Tuning a minibinder against a LytR family regulator

The starting design is a helical minibinder of 94 residues, set against a LytR family transcriptional regulator from Lactobacillaceae, possibly a single domain of it. All structures and binding outcomes here are computed, not measured in a laboratory.

Target sequence: MKVRVEIDDSLTDKEIVIKAPKYDAEVAQLYDAISRQSAKVQSLVFYKGDSEYYLSLDDVLFFETVDRQVHAHTVANEYAIHHRLYELEMMLTGQFMRISKSAIINLGNVFSLTRSVSSVVVKFKNSSKQVYVSRRYYKPLKDRLERRG

Starting design: MKELTKEQVIELMKIWNGVDGDFESYEEQDKYFKETVIKMLDAPLSFAEKVYDVFLDFFDGLHSKGLSDEEIVDKAYELVKKAYDKYKELEKLQ

The binder's first helix and the following loop lie along target residues Arg115 to Val120. Its second helix faces target Arg135 and Arg136, a later loop reaches target Glu64 and Tyr132, and its fourth helix rests on target Ser118. Below, residues numbered 100 or higher belong to the target, and lower numbers belong to the binder unless marked otherwise. Each candidate is made from, and compared with, the best design so far, called the working design.

1. His63, in a loop, has no steady contact with the target. With His63 mutated to Pro, does the binder hold the target more tightly or less? Result: More tightly, by prediction, and this becomes the working design. Pro63 only grazes target Glu64 and Tyr132, but hydrogen bonds appear from Phe23 to Lys139, Tyr26 to Arg135 and Asp60 to Lys101, while Lys65 loses its salt bridge to target Glu64. Proline may stiffen the loop in a shape that seats the binder better.

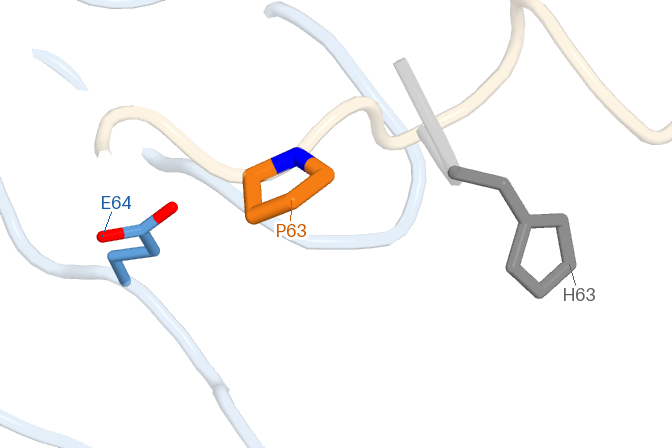
His63 to Pro near target Glu64, with the old binder overlaid on the new pose, the old side chain gray, the new one orange and target residues blue. Each close-up shows one of several predicted models, with close polar atoms joined by dashes; the text goes by what most predictions agree on, which may be fewer bonds.

2. Gly18 hydrogen bonds to Arg115 through its backbone. What happens to affinity on mutating Gly18 to Lys? Result: Predicted affinity falls. Lys18 merely brushes Arg115, and Met13 and Asn17 lose packing against Val117 and Val120, respectively. The loop may need glycine's flexibility, and a positive charge is probably unwelcome beside arginine.

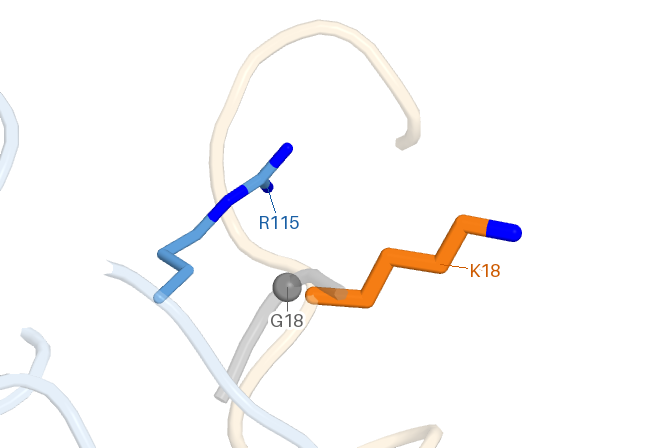
Gly18 to Lys beside target Arg115.

3. Leu62, in a loop, rests against Tyr132. Is a candidate with Leu62 to Lys at least as good as the working design? Result: No, it is predicted to fall short. Lys62 leaves Tyr132 and just reaches Ser102, while the Asp60 bond to Lys101 and a salt bridge from Lys65 to target Glu78 disappear. Hydrophobic contact with the tyrosine ring likely steadies this loop.

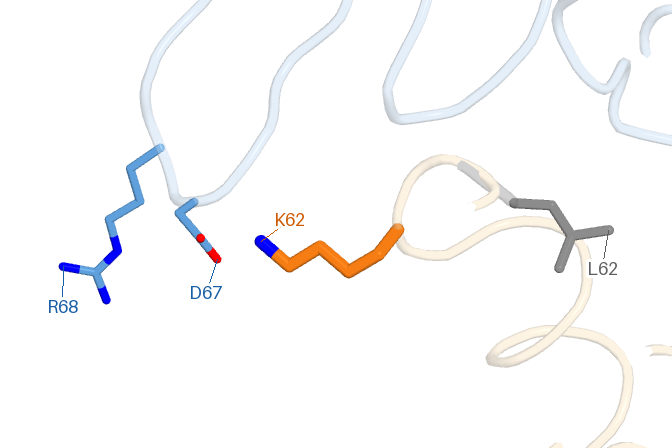
Leu62 to Lys with target Asp67 and Arg68, the old binder overlaid on the new pose.

4. Ile10, in the first helix, lightly contacts Val117. Does Ile10 to Arg give better affinity? Result: No, computed affinity is about equal, so isoleucine stays. Arg10 lies more fully against Val117, but that extra contact seems to add little.

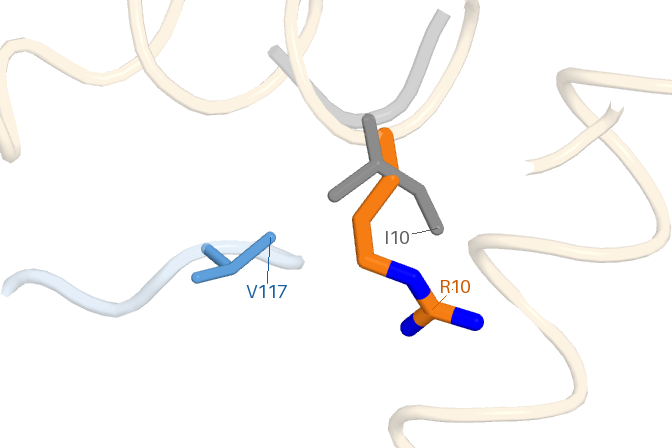
Ile10 to Arg beside target Val117.

5. Ser64, in a loop, nestles against target Phe62 and Val131 and hydrogen bonds to target Glu64 through both backbone and side chain. Does Ser64 to Pro improve or worsen binding? Result: Predicted binding is far worse. Pro64 makes no steady contact, and Asp60 loses its bonds to Lys101 and Ser134. Proline has neither a hydroxyl nor a backbone NH to donate a hydrogen bond, which probably explains much of the loss.

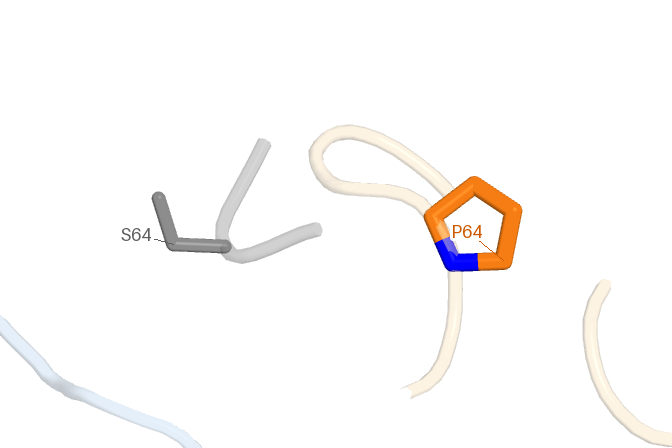
Ser64 to Pro, the old binder overlaid on the new pose, with no target residue near enough to draw.

6. Phe59, in the third helix, skims Ser118 and Ser134, while Leu62 leans on Tyr132. How does affinity respond to Phe59 to Gln together with Leu62 to Phe? Result: Modelled affinity falls. Gln59 bonds to the Ser118 backbone and touches Ser119, and the binder's Phe62 stays on Tyr132, but Lys65 loses target Glu78. The contacts do not clearly explain the decline, and neither mutation can be blamed alone.

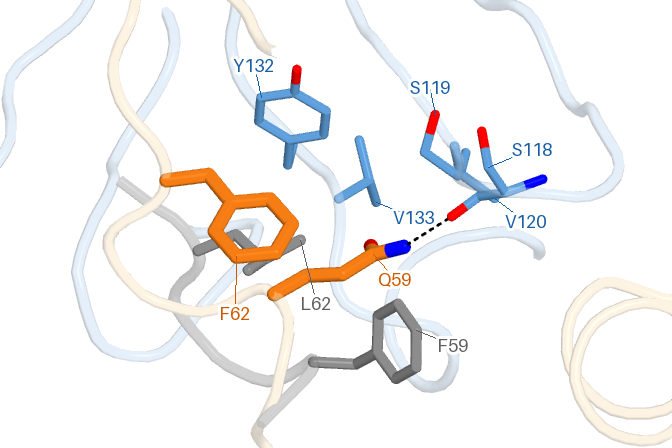
Phe59 to Gln and Leu62 to Phe among target Ser118, Ser119, Val120, Tyr132 and Val133.

7. Gln29, in the second helix, lies along Arg135 and hydrogen bonds to it. Does Gln29 to Ile at least match the working design? Result: No, it is predicted to fall far short. Ile29 hardly reaches Arg135, and polar links to target Lys139, Lys101 and Glu78 vanish elsewhere. A short, branched side chain seems unable to cover the arginine.

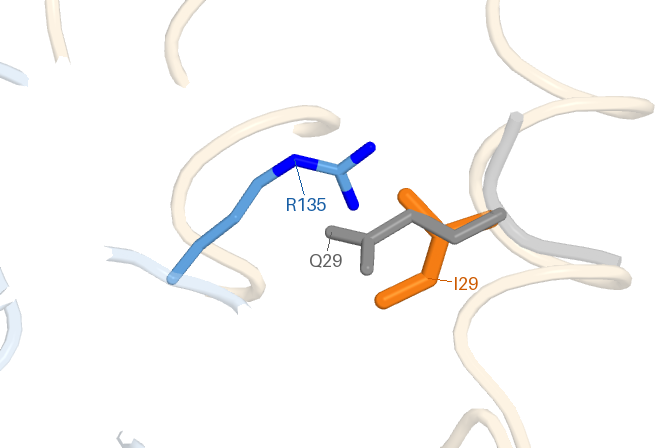
Gln29 to Ile beside target Arg135.

8. Pro63 grazes target Glu64 and Tyr132, and Ser64 bonds to that glutamate. Do Pro63 to Asn and Ser64 to Gln together raise affinity? Result: No, expected affinity is poorer. Asn63 has no steady contact, Gln64 moves onto Tyr132, and Leu62 loses its place there. Losing either proline's rigidity or serine's hydrogen bonds could be responsible.

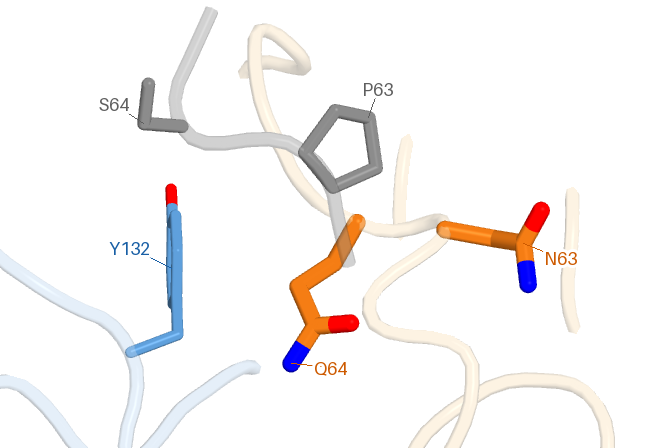
Pro63 to Asn and Ser64 to Gln near target Tyr132, the old binder overlaid on the new pose.

9. Ser64 fits beside target Phe62, Glu64 and Val131. Does Ser64 to Arg strengthen or weaken binding? Result: It weakens binding, in the prediction. Arg64 settles against Tyr132 instead of pairing with the glutamate, and the Phe23 and Asp60 bonds to Lys139 and Lys101 are lost. As with proline and glutamine, serine's bonds go unreplaced, suggesting that this spot suits a small hydrogen bond donor.

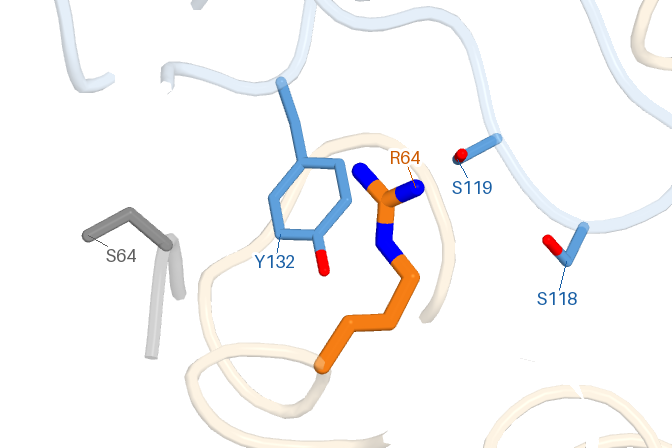
Ser64 to Arg with target Ser118, Ser119 and Tyr132, the old binder overlaid on the new pose.

10. Met13, in the first helix, covers Val117 and Ser118, and the loop residue Gly61 bonds through its backbone to Ser102. What do Met13 to Tyr and Gly61 to Asp do to affinity? Result: Predicted affinity drops sharply. No reliable binding pose emerges, so there are no contacts to read. Tyrosine might crowd the target or aspartate might distort the loop, but the effects cannot be separated.

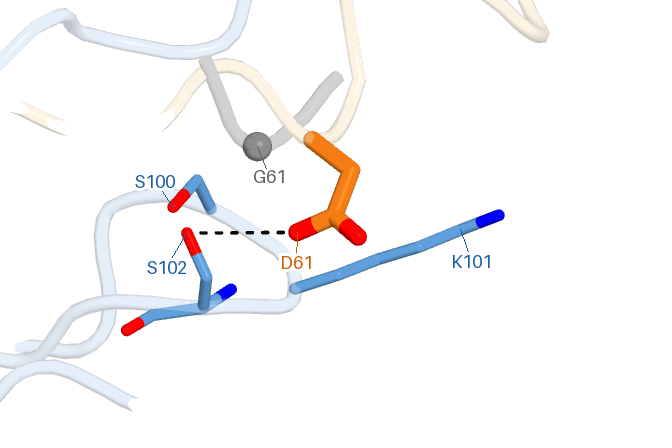
Gly61 to Asp with target Ser100, Lys101 and Ser102.

11. Asn17, in the first helix, bonds to the Val117 backbone and sits against Ser119 and Val120. Can Asn17 to Val keep up with the working design? Result: No, it is computed to be far worse. The binder can no longer be placed with confidence. Valine's side chain cannot hydrogen bond, so the asparagine amide is probably an anchor.

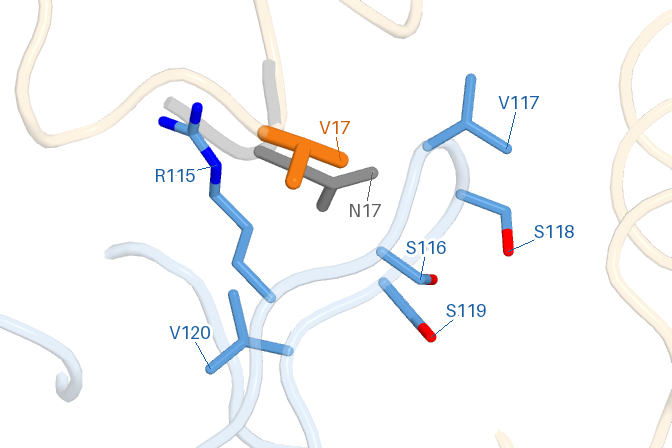
Asn17 to Val along target residues Arg115 to Val120.

12. In the second helix, Tyr26 bonds to the backbone of Arg135 and Arg136 and lies against both and Lys139, while Gln29 bonds to Arg135. Do Tyr26 to Glu and Gln29 to Phe give better affinity? Result: Yes, predicted affinity is better, and both join the working design. Glu26 forms a salt bridge with Arg135 and Phe29 lies against the same arginine, though the Asp30 bridge to it and the Phe23 bond to Lys139 are lost. Arginine pairs well with both acids and aromatic rings, so either mutation or both may help.

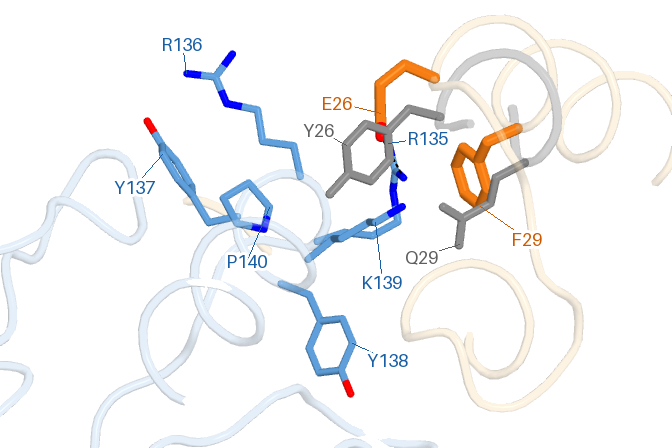
Tyr26 to Glu and Gln29 to Phe along target residues Arg135 to Pro140.

13. Asp69, in the fourth helix, touches Ser118 and hydrogen bonds to it. Does Asp69 to Glu help or hurt? Result: Neither; modelled binding looks about equal, and aspartate stays. Glu69 keeps the contact without the hydrogen bond, suggesting that this bond contributes little.

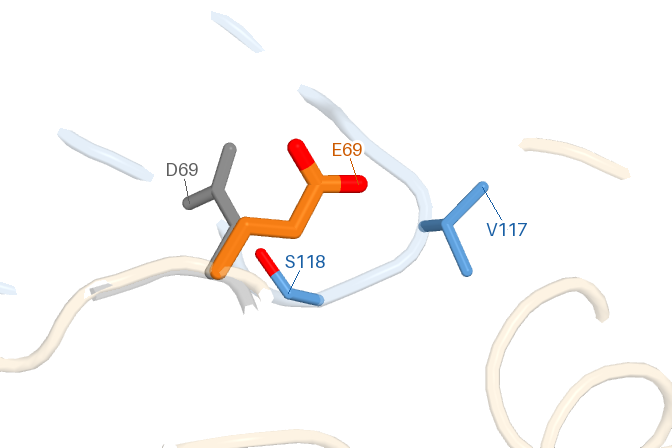
Asp69 to Glu near target Val117 and Ser118.

14. Asp60, in a loop, rests on Lys101 and hydrogen bonds to its backbone and to Ser134. What happens to affinity with Asp60 to Gln? Result: Computed affinity falls steeply. No dependable pose is found. Glutamine is longer and uncharged, and probably cannot reproduce the fit of a short acid beside the lysine.

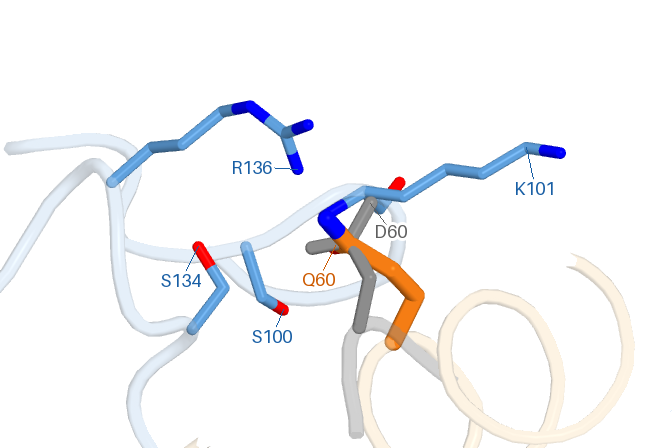
Asp60 to Gln with target Ser100, Lys101, Ser134 and Arg136.

15. Phe29 covers Arg135, and Ile72, in the fourth helix, contacts Ser118 and Tyr132. Does a candidate with Phe29 to Gln and Ile72 to Val measure up to the working design? Result: No, it is predicted to fall far short. Gln29 still touches Arg135, but Val72 no longer reaches Tyr132, and Asp57 and Asp60 lose their polar links to Lys101. Both mutations remove nonpolar surface, which may loosen the fit, though their shares are unknown.

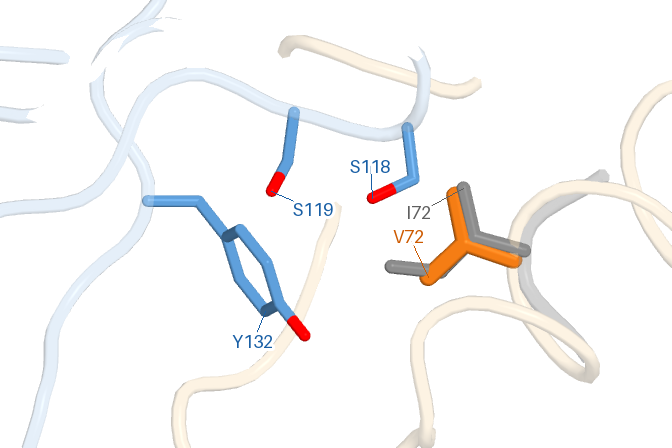
Ile72 to Val with target Ser118, Ser119 and Tyr132.

16. Glu26 makes a salt bridge with Arg135. Does Glu26 to Gln improve affinity? Result: No, predicted affinity is poorer. Gln26 only brushes Arg135 and Arg136. Since the two side chains are nearly the same size, the negative charge is likely what matters.

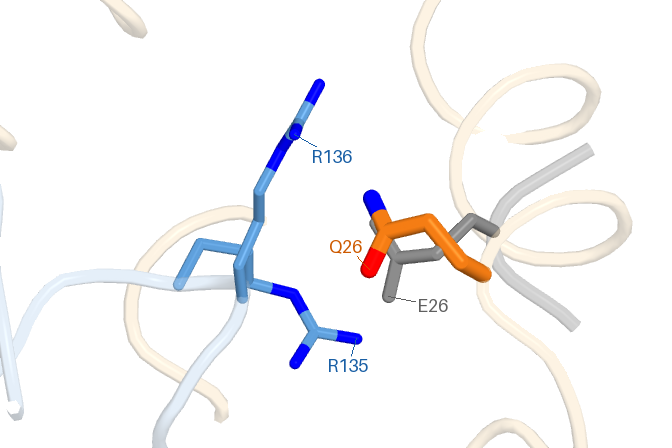
Glu26 to Gln beside target Arg135 and Arg136.

17. Leu56, in the third helix, makes no lasting contact with the target. Does Leu56 to Glu leave binding stronger or weaker? Result: Stronger, as computed, and the mutation enters the working design. Glu56 forms a salt bridge with Arg136, Glu26 now pairs with that arginine too, and Tyr52 bonds to Arg135. Asp60 trades its Ser134 hydrogen bond for simple contact. The added acid appears to complement this positive patch.

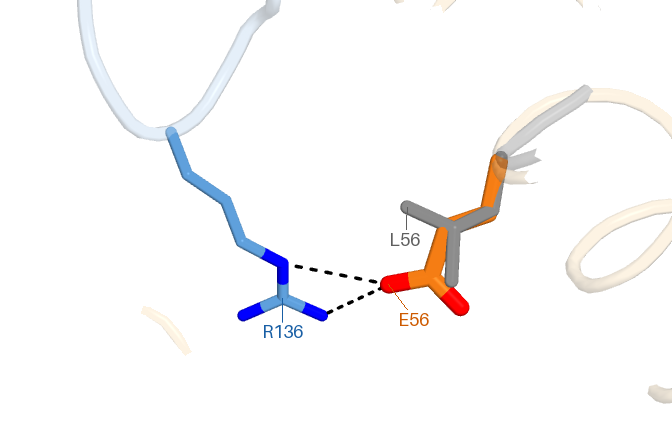
Leu56 to Glu beside target Arg136.

18. Phe29 lies against Arg135. What does Phe29 to Leu do to affinity? Result: Expected affinity falls, so phenylalanine stays. Leu29 still contacts Arg135 and Asp30 regains its salt bridge there, so contacts alone do not explain the drop. A flat aromatic ring may suit arginine's charged group better than a branched chain does.

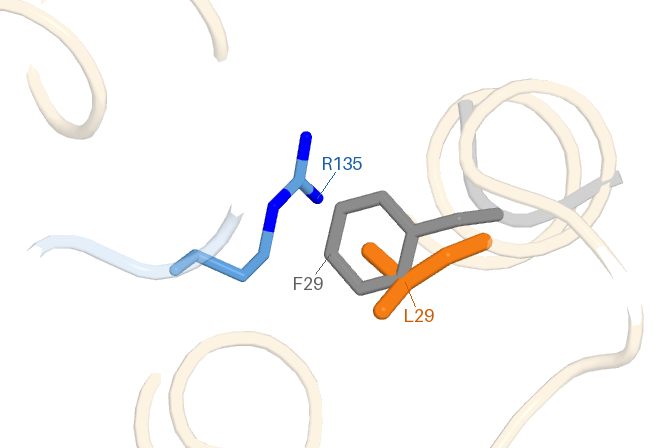
Phe29 to Leu beside target Arg135.

The best design overall is candidate 17, which carries His63 to Pro, Tyr26 to Glu, Gln29 to Phe and Leu56 to Glu. It is predicted to bind far better than the starting design, with a confidently modelled interface.

Final design: MKELTKEQVIELMKIWNGVDGDFESEEEFDKYFKETVIKMLDAPLSFAEKVYDVFEDFFDGLPSKGLSDEEIVDKAYELVKKAYDKYKELEKLQ

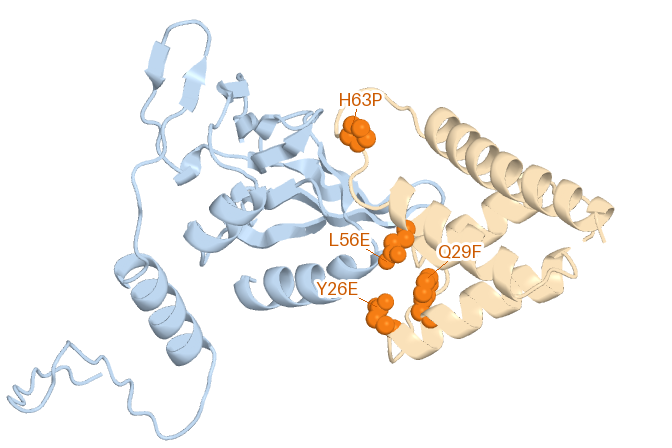
The whole final complex, with the target pale blue, the binder pale orange and side chains that differ from the start as orange spheres.

The predictions favor a binder that meets target Arg135 and Arg136 with acids at positions 26 and 56, an aromatic ring at 29 and hydrogen bonds from Tyr52. Along target Arg115 to Val120, they favor keeping the amide of Asn17 and the flexibility of Gly18, with Met13 supplying packing. Positions 10 and 69 tolerate the mutations tried, without gain.

In the later loop, the predictions favor a short acid at 60 for target Lys101, a hydrophobic leucine at 62 for target Tyr132, proline at 63 and a small serine at 64 for target Glu64. Met13, Phe59, Gly61 and Ile72 seem worth keeping, although each is changed only in a pair. The predictions argue against lysine at 18 or 62, branched aliphatic side chains at 17 or 29, neutral glutamine in place of the acids at 26 or 60, and proline or long side chains at 64.